# Reading a Designed Interface, One Variant at a Time

The target is a STAS/SEC14 domain-containing protein from Bacteroidota, and the binder is a 64-residue minibinder.

Target sequence: MFKSLKYSFCTINVYNSFVISSINEGFHLTPDKNKVLEEIANDYFSNNPFAYISHRKHSYSVDPSIYLQTSKIKNLIGMAVVAEVPLAKGNAQIEKLFLDKPFEIFSSLDDAIKWAKSLTADE

Starting binder sequence: MNIFDLYKLLEIFEKENKGKPHFDEINKIFEENIEIVKKSGGDEKAIEEVYHQMKYYIKFYKKQ

Here is the predicted structure of the unmutated complex.
Amino acid sequence: MFKSLKYSFCTINVYNSFVISSINEGFHLTPDKNKVLEEIANDYFSNNPFAYISHRKHSYSVDPSIYLQTSKIKNLIGMAVVAEVPLAKGNAQIEKLFLDKPFEIFSSLDDAIKWAKSLTADE
Amino acid sequence: MNIFDLYKLLEIFEKENKGKPHFDEINKIFEENIEIVKKSGGDEKAIEEVYHQMKYYIKFYKKQ
Repeated sequence: MFKSLKYSFCTINVYNSFVISSINEGFHLTPDKNKVLEEIANDYFSNNPFAYISHRKHSYSVDPSIYLQTSKIKNLIGMAVVAEVPLAKGNAQIEKLFLDKPFEIFSSLDDAIKWAKSLTADE
Repeated sequence: MNIFDLYKLLEIFEKENKGKPHFDEINKIFEENIEIVKKSGGDEKAIEEVYHQMKYYIKFYKKQ
């Protein structure tokens, strides 16, 4: 892990070819929060491919219009959701329909990291 | 709010969005999410989450 970034609504841990995001309990994910991901993509990855891992220890609602902007982040090449509770899995299955990039749902963080590394060819 | 509010909103979703892209898949998942909330005892936070999620999709499809 190169960096741990703390925001009012989440914590984002930055790695060589992926990030792990944990949204704080009580928040909804809306398009205005997409600016944080855009900044990370630019500041930490520049033109290098990276994957975004959403680690959902709790469930939360996501405004699907966020994915219109997320799909436009060129060096974001895939998204993984780690759904530790059934409602988070159900919500992620709907969200998968709206991201125009590879999107996979896992029950363990280790499997999501393995997938993210395979997607970015991280050595 | 309570579980009956979820069923009422699901009825609105069906009426307003039938025939929209991914409707069948999303409708089935919303039905499954309501059942998950029921089986977990109808926790108020879970009810509010599913309610807000359905509202986001109703609003999203109105703009299409």

Every structure and every binding outcome described here was computed by a structure prediction model; none was measured in a laboratory.

## 1. Leu6Val + Asn33Lys + Tyr56Asn

The first variant carried three mutations, in helices 1, 2 and 3 of the binder. Together they were predicted to be severely damaging, so the starting design stayed as the current lead. In that design, the binder's Asn33 touched target Leu87 and hydrogen-bonded to target Asn91, while its Tyr56 lay against target Ser61, Val62, Asp63 and Pro64. Leu6 made no lasting contact with the target. The model could not place the variant reliably, so there were no new contacts to compare. One possible reason is that Lys33 put a positive charge where a neutral amide had been, but the three mutations were not separated.

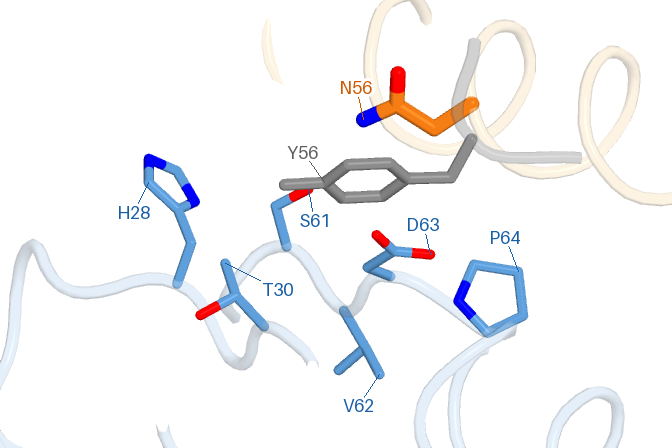
Close-up of Tyr56Asn, with the old side chain in gray, the new one in orange and target residues including Ser61, Val62, Asp63 and Pro64 in blue. In every panel, a dashed line is a polar contact in that particular model; the description keeps to bonds found in a majority of the models.

## 2. Asn33Gln + Tyr56Asn

The second variant again started from the original design and changed two interface positions. It was predicted to improve binding, and it became the current lead. In helix 2, Gln33 kept the hydrogen bond to target Asn91 and the contact with Leu87, then added a hydrogen bond to the backbone of Leu87 and a contact with Gly90. In helix 3, Asn56 gave up the broad contacts of the tyrosine for one hydrogen bond to the backbone of target Val62. Glutamine is longer than asparagine but has the same amide group, which probably helped it reach more partners. How much each mutation contributed is unknown.

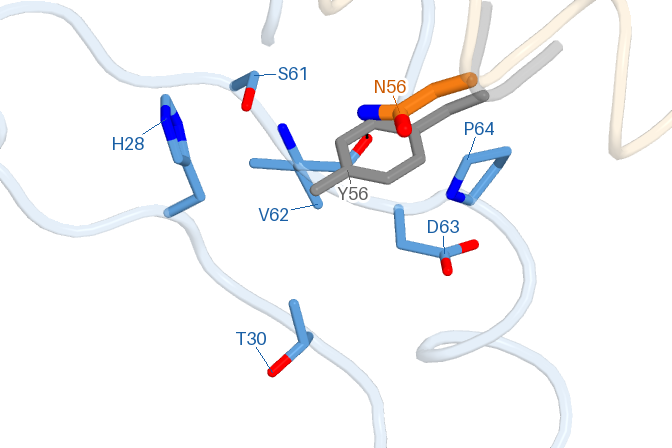
Close-up of Tyr56Asn, with target residues including Ser61, Val62, Asp63 and Pro64.

## 3. His22Trp + Gln33Asn + Val37Leu + Tyr57Asn

This variant changed one loop residue, two in helix 2 and one in helix 3. It was predicted to impair binding badly, and the current lead was kept. In the lead, the binder's His22 touched target Leu97 and Phe98, Gln33 bonded to Leu87 and Asn91, Val37 rested on Leu87, and Tyr57 covered Pro64, Ile94 and Phe98. None of this could be traced in the variant, which had no dependable placement. Replacing the aromatic Tyr57 with small, polar asparagine may have cost greasy contact, though three other mutations came with it.

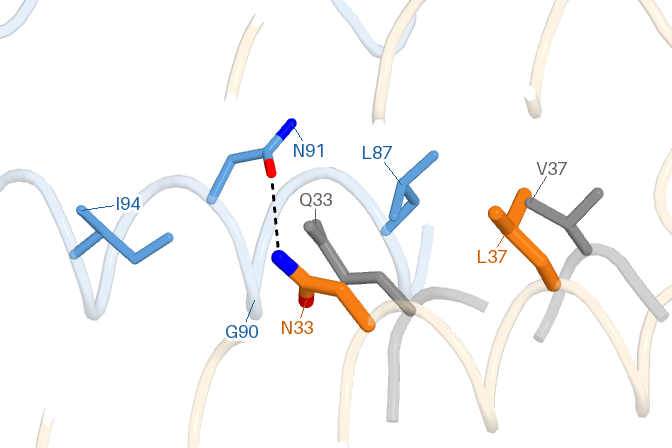
Close-up of Gln33Asn and Val37Leu, with target residues Leu87, Gly90, Asn91 and Ile94.

## 4. Asn2Ser + Gln33Lys

Here one mutation sat in the loop at the start of the binder, away from the target, and the other at the center of helix 2. The pair was predicted to be strongly harmful, leaving the lead unchanged. Yet the listed contacts did not move: Lys33 still met target Leu87 and Gly90, and still hydrogen-bonded to Asn91 and to the backbone of Leu87. The contacts therefore do not explain the drop. The added positive charge is a plausible suspect, since Ser2 touched nothing on the target.

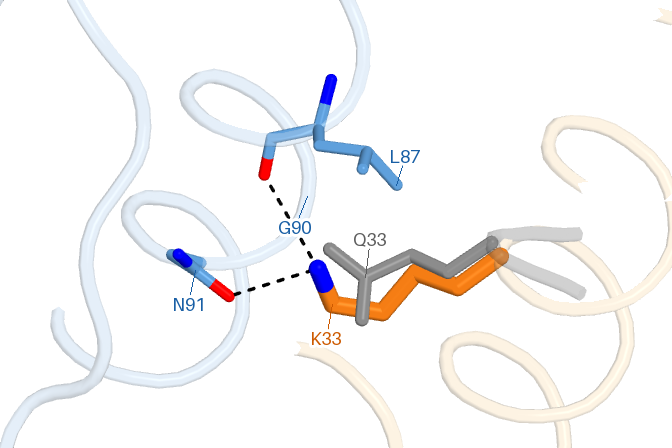
Close-up of Gln33Lys, with target residues Leu87, Gly90 and Asn91.

## 5. Val37Leu + Glu49Lys + Tyr57Pro

The fifth variant altered one position in helix 2 and two in helix 3. It was predicted to be severely damaging, and the lead stood. Before the change, the binder's Glu49 hydrogen-bonded to target Ser59, Asn91 and the backbone of Tyr60, Val37 touched Leu87, and Tyr57 covered Pro64, Ile94 and Phe98. The variant could not be placed with confidence. Proline tends to disrupt helices, so Pro57 may have disturbed helix 3 itself, but Lys49 also reversed a charge, and the two effects cannot be told apart.

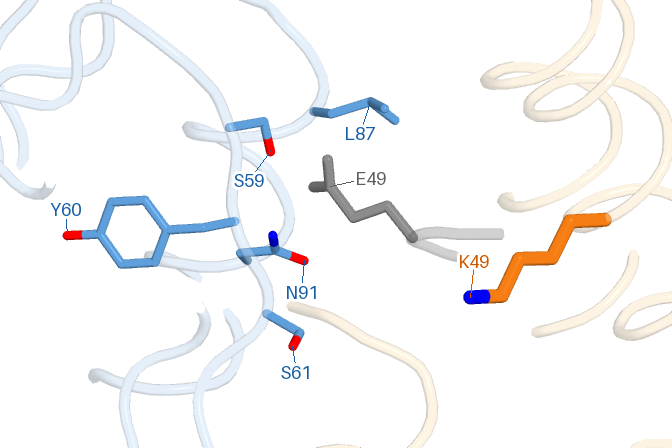
Close-up of Glu49Lys, with the variant laid onto the earlier design's pose and target residues Ser59, Tyr60, Ser61, Leu87 and Asn91.

## 6. Glu25Gln + Ala46Leu + Met54Ile + Lys63Arg

One of these four mutations was in helix 2 and three were in helix 3. As a set they were predicted to be advantageous, and the variant became the current lead. The binder's Gln25 kept the contact with target Leu97 that Glu25 had made. Ala46 had only grazed Leu87, whereas Leu46 rested on both Pro86 and Leu87. Arg63 formed a salt bridge with target Asp63, and residue 54 stayed clear of the target. A larger greasy side chain at 46 and a new charge pair at 63 are the likeliest sources of the gain, though neither was isolated.

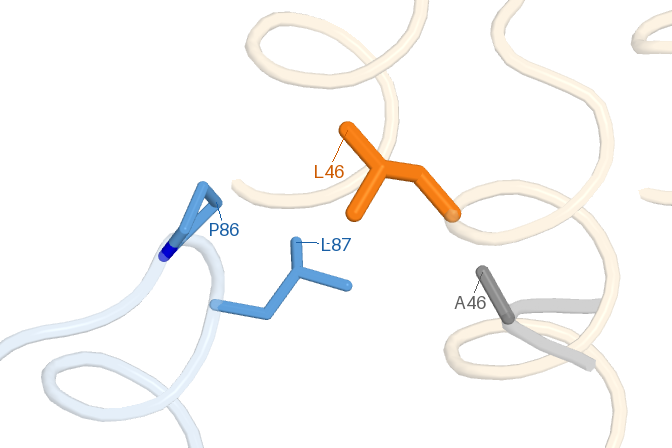
Close-up of Ala46Leu, with target residues Pro86 and Leu87.

## 7. His22Trp + Gln33Val

This variant changed the loop before helix 2 and the middle of that helix. It was predicted to impair binding severely, so the lead remained. There, the binder's His22 touched target Leu97 and Phe98 and hydrogen-bonded to the backbone of Leu97, while Gln33 hydrogen-bonded to Asn91 and to the backbone of Leu87. No trustworthy placement emerged for the variant. Valine cannot make side-chain hydrogen bonds, which may explain part of the loss; the bulkier Trp22 may account for some as well.

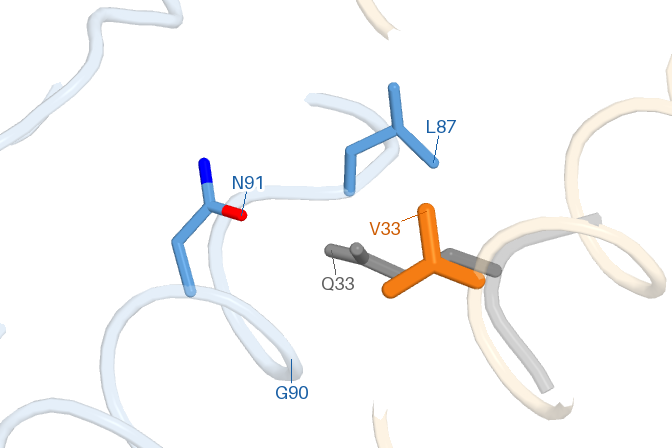
Close-up of Gln33Val, with the variant laid onto the earlier design's pose and target residues Leu87, Gly90 and Asn91.

## 8. Ile29Ala + Phe30Tyr + Glu49Leu + Tyr57Met

Four interface residues changed at once, two in helix 2 and two in helix 3. The result was predicted to be strongly damaging, and the lead was retained. This time the contacts could be followed. The binder's Ala29 kept target Ile94 but lost Gly90 and Gln93. Tyr30 still met Ile94. Leu49 lost the hydrogen bond to Ser59 and the contact with Leu87, touching only Ser59. Met57 held Pro64 and exchanged Ile94 for Phe98. Alanine's small size probably left a gap where isoleucine had filled space, but the total cannot be divided among the four.

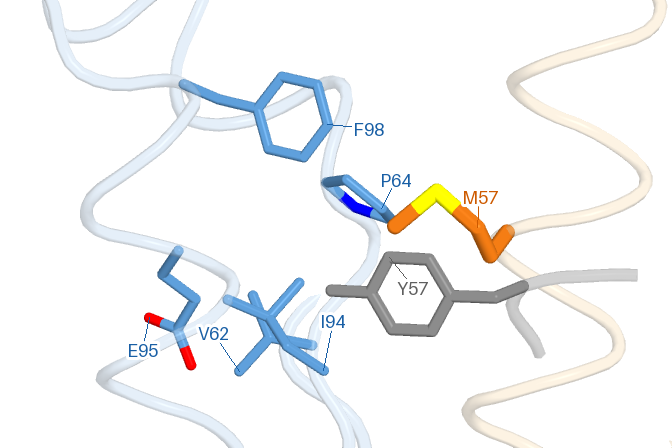
Close-up of Tyr57Met, with target residues Val62, Pro64, Ile94, Glu95 and Phe98.

## 9. Glu32Arg + Asn56Leu + Tyr57Phe + Arg63Gln

The ninth variant had one mutation in helix 2 and three toward the end of helix 3. It was predicted to be severely harmful, and the lead was not replaced. In the lead, the binder's Asn56 hydrogen-bonded to the backbone of target Val62, Tyr57 covered Pro64 and Ile94, Arg63 paired with Asp63, and Glu32 lightly met Gln93. The model gave no reliable pose for the variant. Leu56 and Gln63 removed a hydrogen-bonding group and a charge, so lost polar anchoring is a reasonable inference.

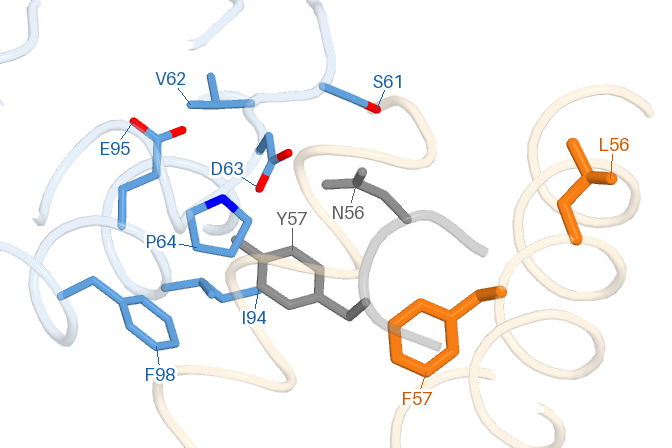
Close-up of Tyr57Phe and Asn56Leu, with the variant laid onto the earlier design's pose and target residues including Val62, Asp63, Pro64, Ile94 and Phe98.

## 10. Phe30Leu + Tyr57Phe

Only two greasy positions changed here, one in helix 2 and one in helix 3. The pair was predicted to impair binding, plainly but less drastically than the previous variant, and the lead held. The binder's Leu30 only grazed target Ile94, where Phe30 had rested firmly. Phe57 kept Pro64 and Ile94 and gained Phe98. Elsewhere, Ile26 lost Ile94 and Gln33 lost its hydrogen bond to the backbone of Leu87. Losing the aromatic ring at 30 may have weakened that contact, but the role of residue 57 remains open.

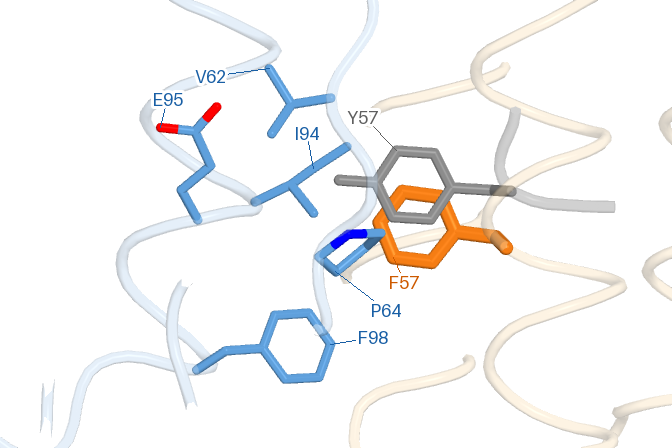
Close-up of Tyr57Phe, with target residues Val62, Pro64, Ile94, Glu95 and Phe98.

## 11. Ile26Leu + Glu32Asp + Tyr57Ser + Phe60Leu

Two mutations in helix 2 were joined by two in helix 3. Binding was predicted to be impaired, so the lead carried on. The binder's Ser57 only skimmed target Pro64 and Ile94, and Leu26 lost Phe98 while keeping Ile94 and Leu97. Leu60, by contrast, kept Pro64 and Phe98 and gained Ser65. Serine is much smaller than tyrosine, which fits the thinner contact at 57, though no single mutation can be held responsible.

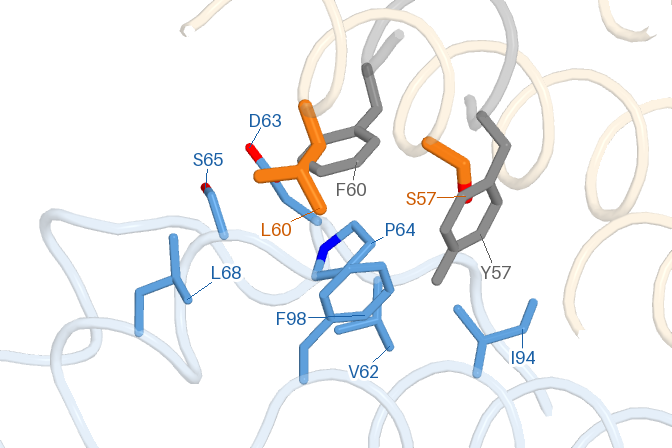
Close-up of Phe60Leu and Tyr57Ser, with target residues including Pro64, Ser65, Leu68, Ile94 and Phe98.

## 12. Glu16Arg + Lys38Glu + Glu44Gln + His52Glu

These mutations were spread over all three helices, and only residue 52 met the target. The variant was predicted to be damaging, and the lead was kept. The contacts hardly suggest why: the binder's Glu52 met target Ser61 more fully than His52 had, and Glu49 regained contact with Ser59 and a hydrogen bond to the backbone of Tyr60. All four mutations altered charged or ionizable side chains, so a changed charge pattern may have mattered, but this is uncertain.

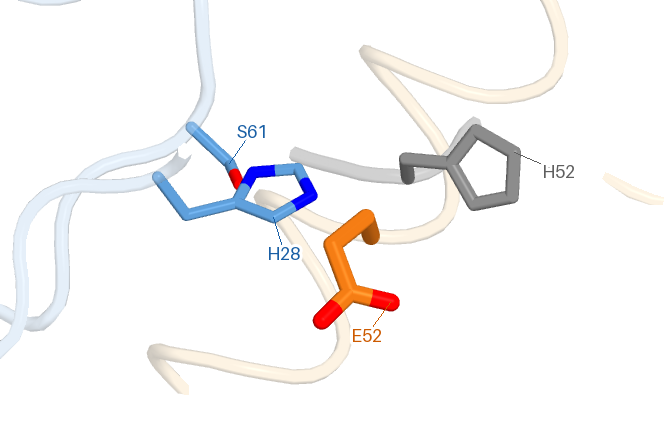
Close-up of His52Glu, with target residues His28 and Ser61.

## 13. Glu31Gln + Lys38Glu + Phe60Tyr

Two mutations in helix 2 faced away from the target, and the third lay at the interface end of helix 3. The combination was predicted to be helpful and became the current lead. The binder's Tyr60 kept the same partners as Phe60, target Pro64 and Phe98. Lys45, itself unchanged, formed a salt bridge with target Glu25, and Gln53 gained contact with Asn91. Against this, His22 lost its hydrogen bond to the backbone of Leu97, and Ile26 lost its contact with that residue. The new charge pair may have contributed to the gain.

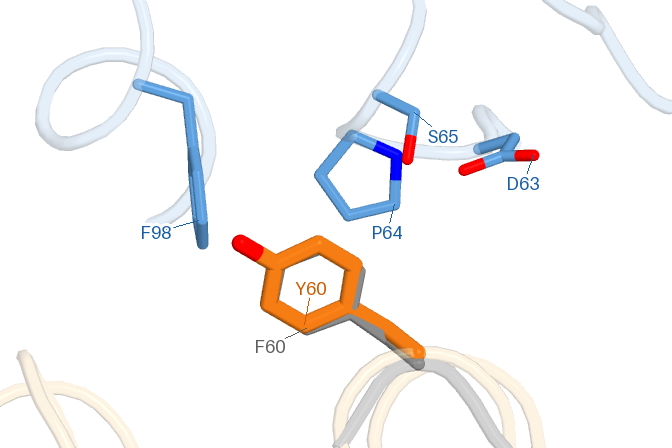
Close-up of Phe60Tyr, with target residues Asp63, Pro64, Ser65 and Phe98.

## 14. His22Leu + Gln25Tyr + Ile29Tyr

All three mutations fell in the loop and first half of helix 2 that face target Leu97 and its neighbors. They were predicted to be severely damaging, and the lead was unchanged. The binder's Leu22 kept target Phe98 but lost Leu97. Tyr25 still met Leu97. Tyr29 gained a hydrogen bond to Asn91 but lost Gln93, while Ile26 lost Phe98 and Phe30 lost Ile94. Two added tyrosines probably crowded this surface.

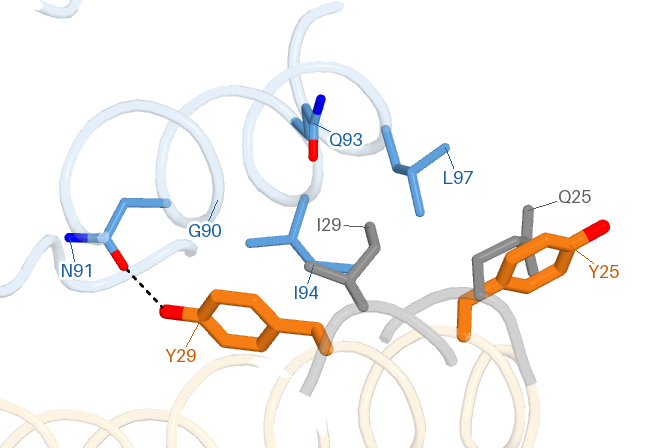
Close-up of Ile29Tyr and Gln25Tyr, with target residues Gly90, Asn91, Gln93, Ile94 and Leu97.

## 15. Pro21Lys + Tyr60Phe

One mutation sat in the loop without touching the target, and the other returned residue 60 to phenylalanine. The pair was predicted to be tolerated, with binding about the same, so the lead was not replaced. The binder's Phe60 met the same target residues as Tyr60, Pro64 and Phe98, and His22 recovered its hydrogen bond to the backbone of Leu97. Both side chains at 60 are aromatic, which likely explains why the swap changed little.

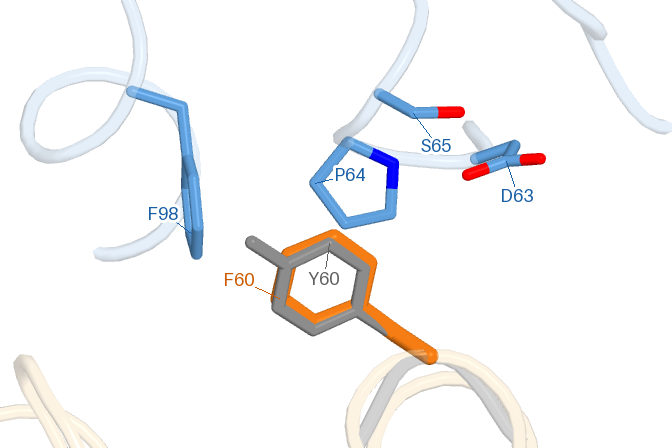
Close-up of Tyr60Phe, with target residues Asp63, Pro64, Ser65 and Phe98.

## 16. Ile29Val + Lys45Gln + Gln53Phe + Arg63Gln

The last variant combined one mutation in helix 2 with three in helix 3. It was predicted to be severely harmful. The binder's Val29 lost target Gln93, and Phe53 gave up its hydrogen bond to Asn91 while touching Asn91 and Ile94. Gln45 and Gln63 ended the salt bridges with target Glu25 and Asp63. Losing two charge pairs together is a likely contributor, though not an isolated one.

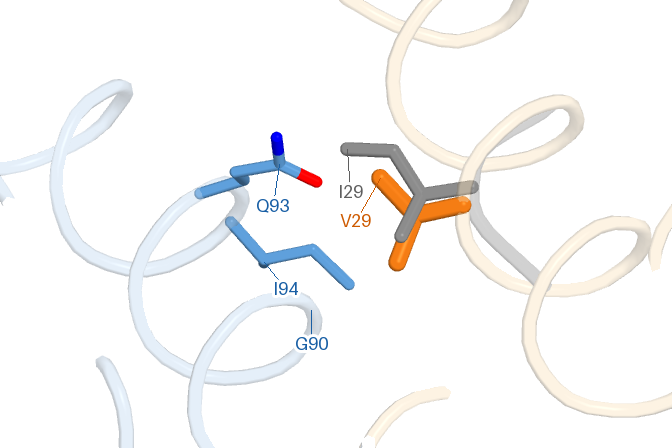
Close-up of Ile29Val, with target residues Gly90, Gln93 and Ile94.

## The final design

The variant from the thirteenth trial remained the best, and it was predicted to bind far better than the starting design.

Final binder sequence: MNIFDLYKLLEIFEKENKGKPHFDQINKIFQEQIEIVEKSGGDEKLIEEVYHQIKNYIKYYKRQ

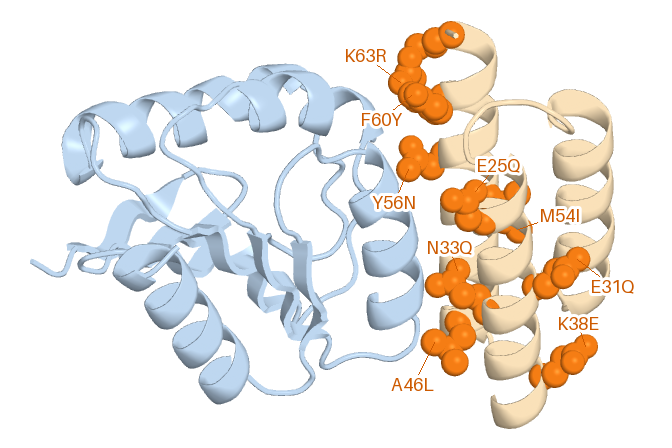
The whole final complex, with the target in pale blue, the binder in pale orange and the side chains that differ from the start as orange spheres.

## What this target wants from a binder

The predictions favor a greasy center with polar anchors around it. Against target Ile94, Leu97 and Phe98, they favor keeping the binder's Ile26, Ile29, Phe30 and Tyr57. Alanine, valine and tyrosine at 29 all appeared in strongly damaging sets, and no set that replaced Tyr57 did well, even with phenylalanine. Position 60 accepted either phenylalanine or tyrosine. Near target Pro86 and Leu87, leucine at 46 looked favorable.

Around that center, position 33 suited glutamine, which could bond to target Asn91 and the backbone of Leu87; lysine or valine there is best avoided. Asn56 suited the backbone of Val62, and Glu49 suited Ser59. Arg63 and Lys45 matched the negative charges of target Asp63 and Glu25. At 22, histidine is the safer choice, since tryptophan and leucine came only with large predicted losses. Most of these mutations were tested in groups, so each lesson is a lead to test alone, not a settled rule.